# Side-chain choices in a minibinder against RecX

Target, regulatory protein RecX from Tissierellia (possibly a single domain of it): MKYTCTECCLMFLKNTRTEAETIKYLKDNDYSESEIDEAIKYAKEVGYINDIDYINAYVSDHLLINKWGPQKIIFKLKEKGISGEAVNFALMDNEEIIKRNLYAQVEKKAKGLNLEDFKTKQKVINHLVSRGYDYSSAKNALEDYIDDNR

Starting minibinder, 92 residues: SRAYPELKAAVLDYLRNSPNPAFDIFRAVKERVSELSNEEFAELMQFIAEEMARLGVSPEIAAAALAVLSYIMPKVNRERRAAAGLPPLPPR

In silico complex, binder last:
């Protein structure tokens, strides 16, 4: 049975999706631009698409589960077609947990290591960068750890 | 609460003197939102929206800041109920 664009859209949105993902899906199913615009407008009106909710939930979940740093969260949201200032504000809303996660990961990775050794310090910093923390934040957090454990 | 008039004064000060008023306003409100009643919060959001528009803050930045702030208050209300020993509100 052939579905209207709006019907197809709502079926896709049984799982949480971004606006960009939904548009791409409908284009891949060969609906016209005007049909897609109508379906998206309706989905936003009834609340089935809400990129602000998506951003807040995504940020919260990946800080809790994966303990990612901000750079990785930004990159992953960009892959979902989300960029702009709302991501920055959502990360600002979570600054305290981002900092706690960073310092906890520094402690776990650095405990028992010879932190006078430059190569060892770089390995810890590089690990934190791989988790999505910028180099400056990772370096400063490691230096704070070293100072606190003298 | 004392937070409400203090935040309104801070909003005006940031709009006049800050190179990044939307970001400074966001941080100031977020830090004290737990001190606001729901009515005070709604009035503050309206005030911020009006003043940002009047003073020419980028509509994209202003909309983003206000949208994210608007999702914070339900979290605060949930925390208030838990602290008071009240059962959680039913989901919507």
């Amino acid at each position: 049975m052939k579905y209207t664009c709006t019907e197809c859209c709502l079926m896709f949105l049984k799982n949480t999706r971004t606006e960009a993902e939904t548009i791409k899906y409908l284009k891949d199913n060969d609906y016209s631009e005007s049909e897609i615009d109508e379906a998206i407008k309706y989905a936003k009106e009834v609340g089935y698409i809400n990129d602000i909710d998506y951003i807040n939930a995504y940020v919260s979940d990946h800080l809790l589960i994966n303990k990612w740093g901000p750079q990785k969260i930004i990159f992953k949201l960009k892959e979902k077609g989300i960029s702009g200032e709302a991501v920055n504000f959502a990360l600002m809303d979570n600054e305290e947990i981002i900092k706690r996660n960073l310092y906890a990961q520094v402690e776990k990775k650095a405990k028992g290591l010879n932190l006078e050794d430059f190569k060892t310090k770089q390995k810890v910093i590089n690990h934190l960068v791989s988790r999505g923390y910028d180099y400056s934040s990772a370096k400063n957090a490691l230096e704070d750890y070293i100072d606190d454990n003298r | 609460s004392r937070a409400y008039p203090e935040l309104k004064a801070a909003v005006l000060d940031y709009l006049r003197n800050s190179p990044n008023p939307a970001f400074d306003i966001f941080r100031a409100v977020k830090e004290r939102v737990s001190e606001l009643s729901n009515e005070e919060f709604a009035e503050l959001m309206q005030f911020i929206a009006e003043e940002m528009a009047r003073l020419g803050v980028s509509p994209e930045i202003a909309a983003a800041a206000l949208a994210v702030l608007s999702y914070i208050m339900p979290k605060v209300n949930r925390e208030r109920r838990a602290a008071a020993g009240l059962p959680p509100l039913p989901p919507r």

The site on RecX was largely helical. Target residues F89 and M92 formed a hydrophobic patch with A86, bordered by the acidic E85, D93 and E95, while I52 and D53 contributed from an earlier stretch of the chain. The binder covered this surface with helix 2, which lay against target F89 through E95, and helix 4, which also met F89 and D93 and reached E85, A86, I52 and D53.

All structures and changes in binding described here came from computation, and none was measured. Each step made one mutation in the parent sequence, meaning the best design up to that point.

## Around the target's F89

The first step was F23->Q in binder helix 2, where the phenylalanine had rested against target F89 and M92. Predicted binding improved, and Q23 entered the parent sequence. The glutamine touched only M92 in this model, and binder K30 gained a salt bridge to target D93. The position may be exposed enough to suit a polar amide better than an aromatic ring.

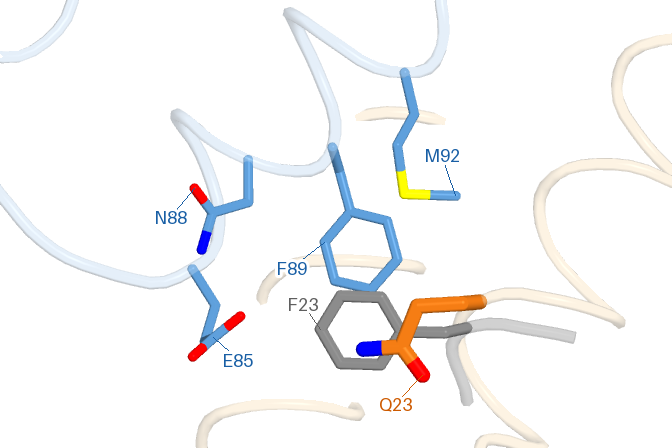
Binder mutation F23->Q, with the old side chain in gray, the new one in orange, and target E85, N88, F89 and M92 in blue. Throughout, dashed lines are the polar contacts of just the one model drawn; some don't hold up in repeat predictions, and the text doesn't count them.

In helix 4, I61->K replaced an isoleucine that lay against target E85 and F89. Predicted binding was reduced, so I61 stayed. The lysine still touched E85 but formed no salt bridge with it and left F89, suggesting that a hydrophobic contact had been given up for little return.

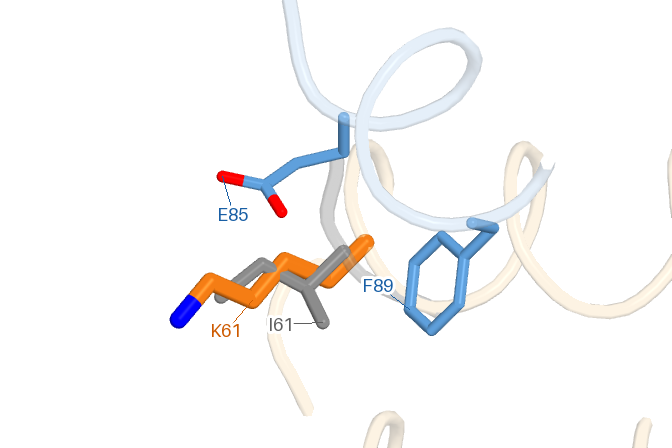
Binder mutation I61->K beside target E85 and F89.

V68->F enlarged a helix 4 residue that sat on target A86 and F89. This reduced predicted binding and was not kept. The ring retained both partners and also reached target I52 and A90. Extra contact need not mean a better fit, and the added bulk may have crowded the helices.

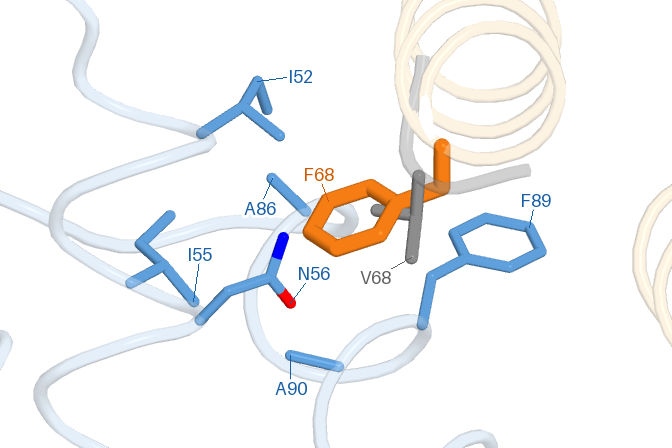
Binder mutation V68->F among target I52, I55, N56, A86, F89 and A90.

I61->T returned to the binder isoleucine next to target E85 and F89. Predicted binding was greatly reduced, and the parent sequence stood. Threonine kept F89 but lost E85, and binder Y71 came away from target D53. Together with the lysine result, this suggested a need for a hydrophobic side chain large enough to span E85 and F89.

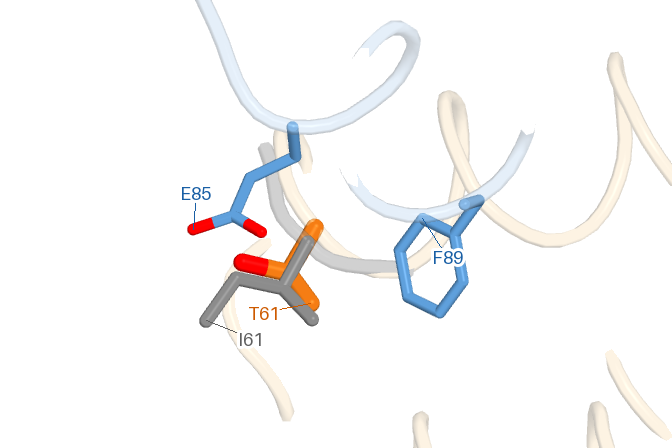
Binder mutation I61->T with target E85 and F89.

## The surface around the target's M92 and D93

I72->R changed a helix 4 isoleucine that had leaned on target D93. The step improved predicted binding, and R72 was carried forward. Arginine preserved the contact and added a salt bridge to D93, while binder K30 lost its own salt bridge and its hydrogen bond to that residue's backbone. A positive charge at position 72 probably complemented the carboxylate well enough to outweigh those losses.

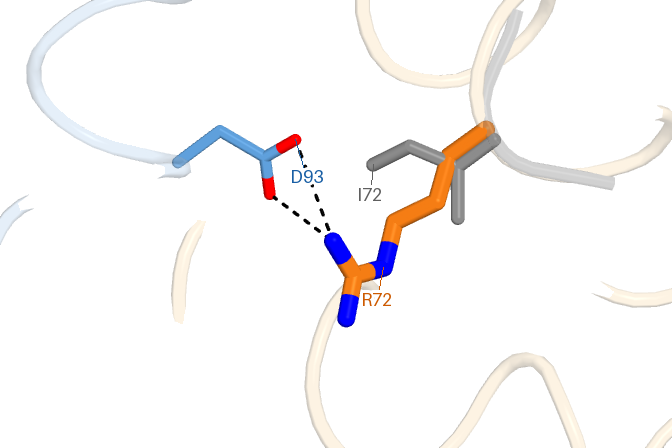
Binder mutation I72->R next to target D93.

In helix 2, A22->I enlarged an alanine that only grazed target F89. A large reduction in predicted binding followed, and A22 was retained. The variant could not be placed reliably on the target, so its contacts were unknown. There may have been too little room for a branched side chain.

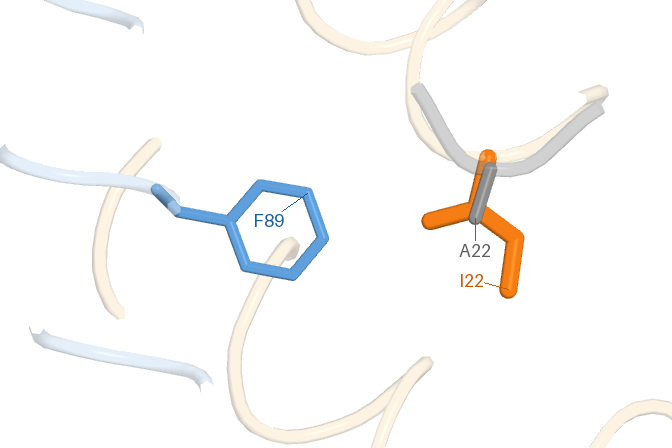
Binder mutation A22->I near target F89.

F26->R put a charge in helix 2 where a ring had lain across target F89, M92 and D93. Predicted binding was sharply reduced, and the mutation was dropped. No dependable model of the complex emerged. Although arginine can pair with aspartate, it probably could not replace the ring's packing against F89 and M92.

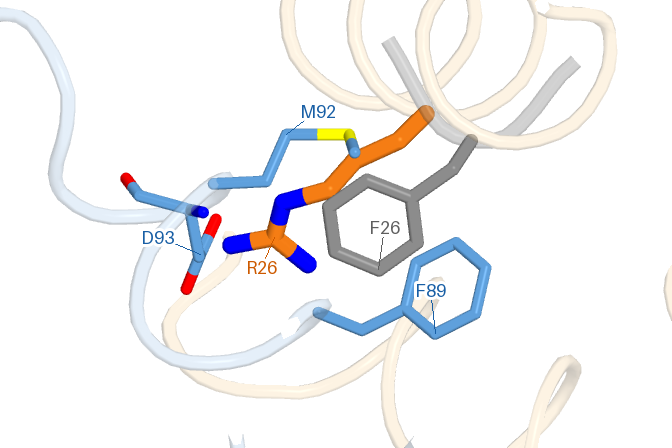
Binder mutation F26->R, overlaid on the parent's pose, with target F89, M92 and D93.

The next step, F26->I, exchanged the same ring for a branched aliphatic side chain. It too greatly reduced predicted binding and was set aside. The binder's placement was again uncertain, but the outcome suggested that hydrophobicity alone was insufficient here.

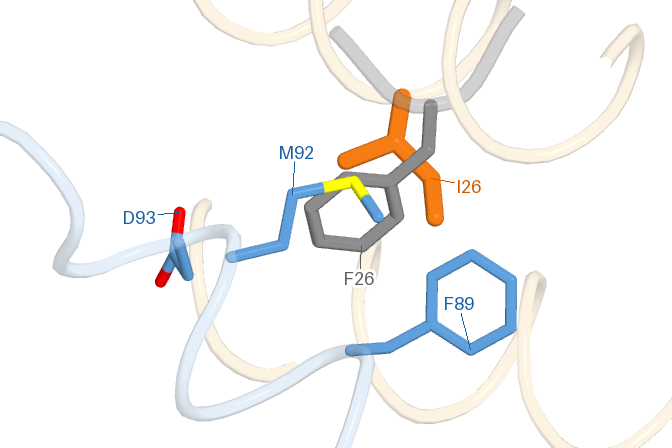
Binder mutation F26->I, superimposed on the parent's pose, beside target F89, M92 and D93.

F26->V offered the smaller valine to that patch of target F89, M92 and D93. Predicted binding fell far below that of the parent sequence, which kept F26. No trustworthy arrangement of the two chains was found. Like isoleucine, valine presumably lacked the reach and flat face of phenylalanine.

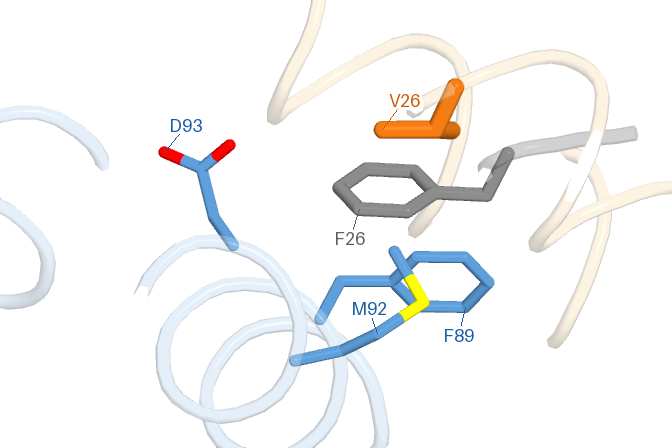
Binder mutation F26->V with target F89, M92 and D93.

Q23->M altered the helix 2 glutamine, which touched both target F89 and M92 in the model of the current parent sequence. Predicted binding was greatly reduced, so Q23 remained. Methionine contacted only M92, but glutamine had done the same when first introduced, so the contacts did not explain the result. A preference for polarity would fit glutamine's advantage over both methionine and phenylalanine.

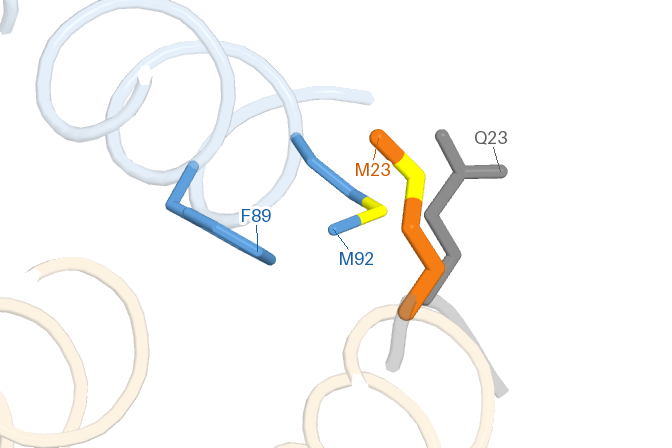
Binder mutation Q23->M alongside target F89 and M92.

## Along the target helix from E85 to E95

A64->Q lengthened a helix 4 alanine nestled against target E85, A86 and F89. The mutation strongly reduced predicted binding and was discarded. Glutamine touched E85 and A86 and hydrogen-bonded to their backbone, but lost F89. Those bonds apparently could not make up for the close approach that a methyl group allowed.

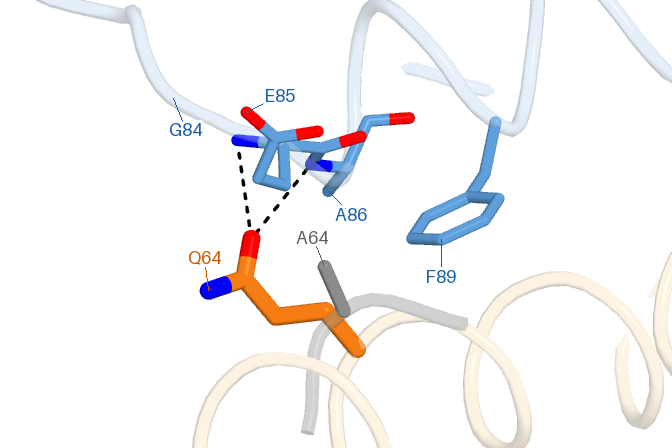
Binder mutation A64->Q against target G84, E85, A86 and F89.

In helix 2, R27->Q removed the charge from a residue that lay along target M92 and formed a salt bridge with E95. Predicted binding was much reduced, leaving R27 in place. Glutamine kept the M92 contact and hydrogen-bonded to E95, while binder K30 gained a hydrogen bond to the M92 backbone. The likely cost was the loss of charge pairing on an acidic surface.

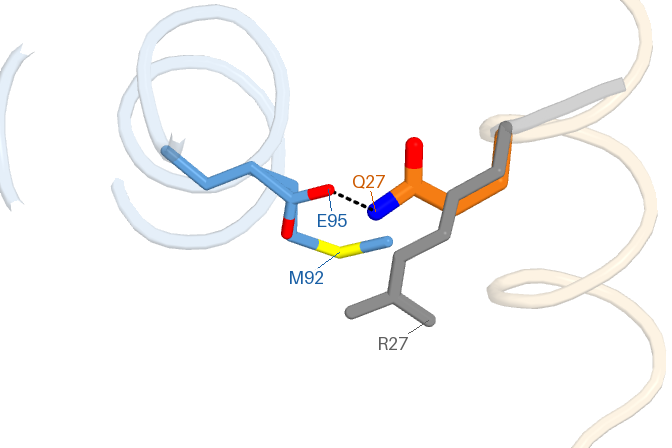
Binder mutation R27->Q with target M92 and E95.

## Binder helix 4, between the target's A86 and D53

A67->R placed a long, charged side chain where the binder's alanine had touched target I52. This greatly reduced predicted binding, and the alanine stayed. The complex was too uncertain for contacts to be read. Arginine may have been too bulky or too polar for a close contact with isoleucine.

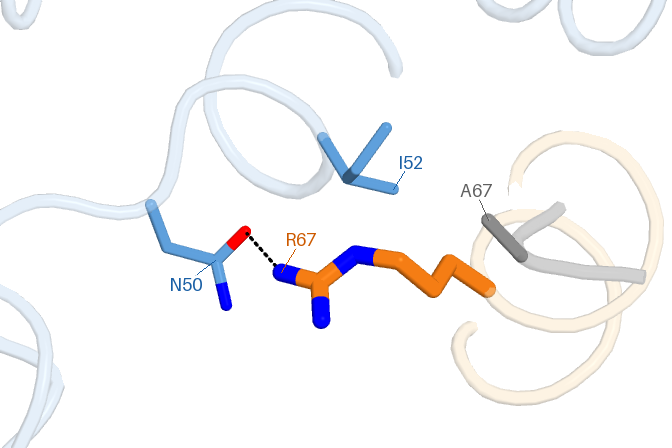
Binder mutation A67->R near target N50 and I52.

A64->K revisited the binder alanine facing target E85, A86 and F89. Predicted binding dropped steeply, and the parent sequence was again retained. The variant had no reliable position on the target. Since lysine and glutamine both fared poorly, limited space seemed the simplest explanation, whatever attraction E85 might have offered.

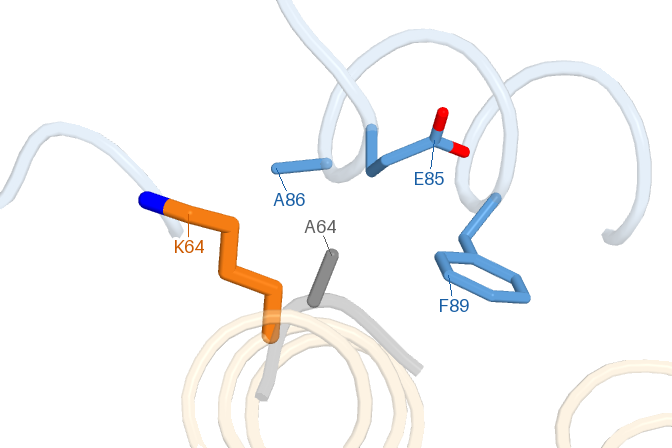
Binder mutation A64->K beside target E85, A86 and F89.

Farther along helix 4, Y71->E replaced a tyrosine that rested on target D53 and N56. Predicted binding was reduced, and Y71 was kept. Glutamate hydrogen-bonded to target N50 and touched I52, and binder K30 regained its hydrogen bond to the backbone of target D93. However, the new carboxylate sat close to D53, and that repulsion, along with the loss of the ring, probably outweighed the gains.

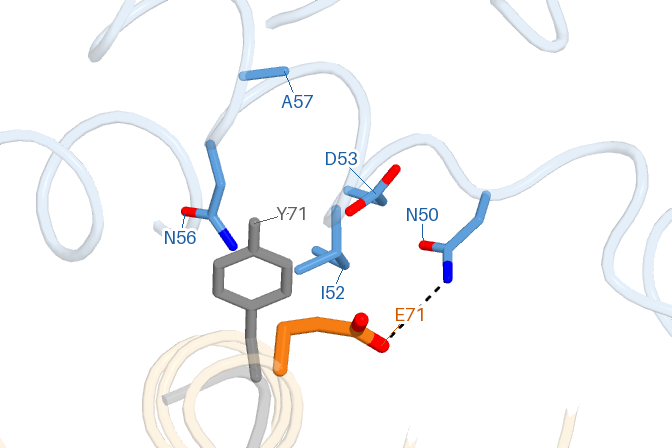
Binder mutation Y71->E among target N50, I52, D53, N56 and A57.

P74->R changed a helix 4 proline that had no consistent contact with the target. Predicted binding improved, and R74 joined Q23 and R72 in the parent sequence. The arginine formed a salt bridge with target D53, a plausible source of the gain. Removing proline, which cannot donate a backbone hydrogen bond, may also have steadied the helix.

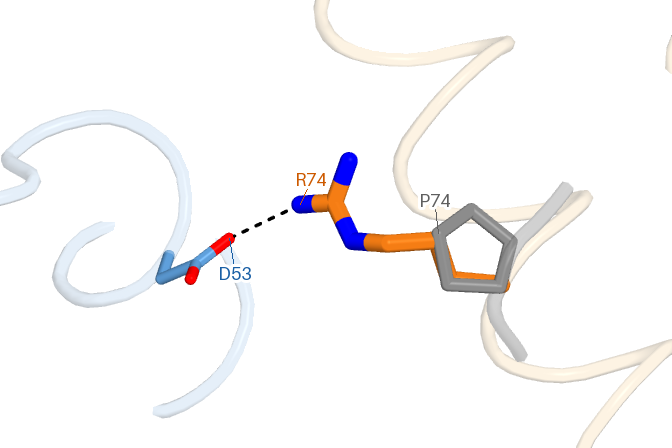
Binder mutation P74->R next to target D53.

## Binder side chains facing the target's D93

R72->K exchanged one positive residue for another where the binder's arginine had touched target D93 and formed a salt bridge with it. The exchange improved predicted binding, so K72 was adopted. Lysine kept both interactions, and R92, in the binder's terminal loop, gained a backbone-to-backbone hydrogen bond with target G47. The local contacts did not explain the preference, although the distant bond may have contributed.

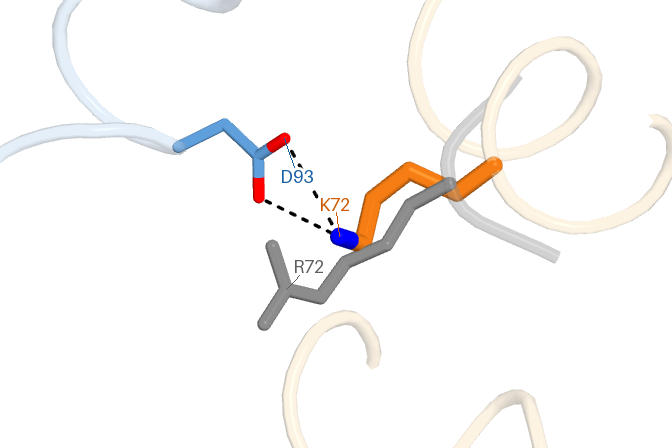
Binder mutation R72->K with target D93.

F26->Y added a hydroxyl to the helix 2 ring that covered target F89, M92 and D93. Predicted binding was greatly reduced, and F26 remained. Tyrosine kept those contacts and hydrogen-bonded to D93, but binder K72 no longer packed against D93, and binder E60 came near the like-charged target E85. Meanwhile, binder Y71 gained contact with target I52, and binder E31 moved clear of target E96. The hydroxyl may have disturbed a fit that, judging from every replacement tried, depended on phenylalanine's particular shape and nonpolar ring.

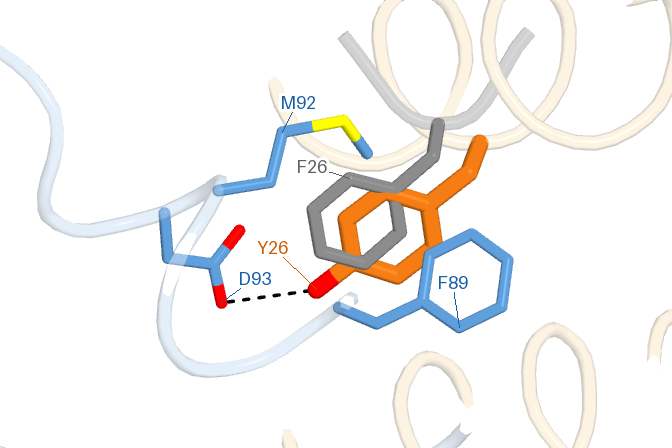
Binder mutation F26->Y against target F89, M92 and D93.

## The interface as a whole

The best design combined F23->Q, I72->K (by way of arginine) and P74->R, and its predicted binding was greatly improved over the start. Its interface was modelled with confidence, although binder E31 still lay near the like-charged target E96.

Best sequence: SRAYPELKAAVLDYLRNSPNPAQDIFRAVKERVSELSNEEFAELMQFIAEEMARLGVSPEIAAAALAVLSYKMRKVNRERRAAAGLPPLPPR

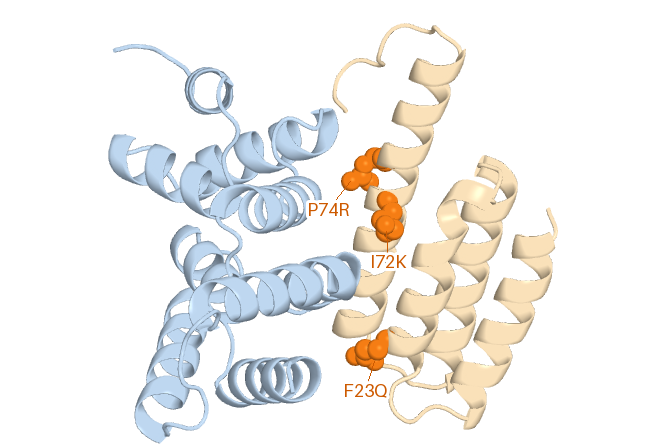
The final complex, with the target in pale blue, the binder in pale orange, and the side chains that differ from the start as orange spheres.

The predictions favored a closely fitted hydrophobic center over the target's F89 and M92. On the binder, that meant phenylalanine at 26, isoleucine at 61, valine at 68, and small alanines at 22 and 64, with another at 67 against target I52. Binder A65 also touched F89 but was never varied. Around this center, the predictions favored polar glutamine at 23, tyrosine at 71, and positive side chains matched to the target's acids: binder R27 with E95, K72 with D93, and R74 with D53.

They disfavored enlarging binder positions 22, 64, 67 and 68, making 61 polar, neutralizing R27, placing an acid beside target D53, and replacing F26, even with tyrosine. Added positive charge improved predicted binding where it reached a target carboxylate without sacrificing the hydrophobic center, whereas new hydrogen bonds did not appear to repay the loss of close packing or charge pairing.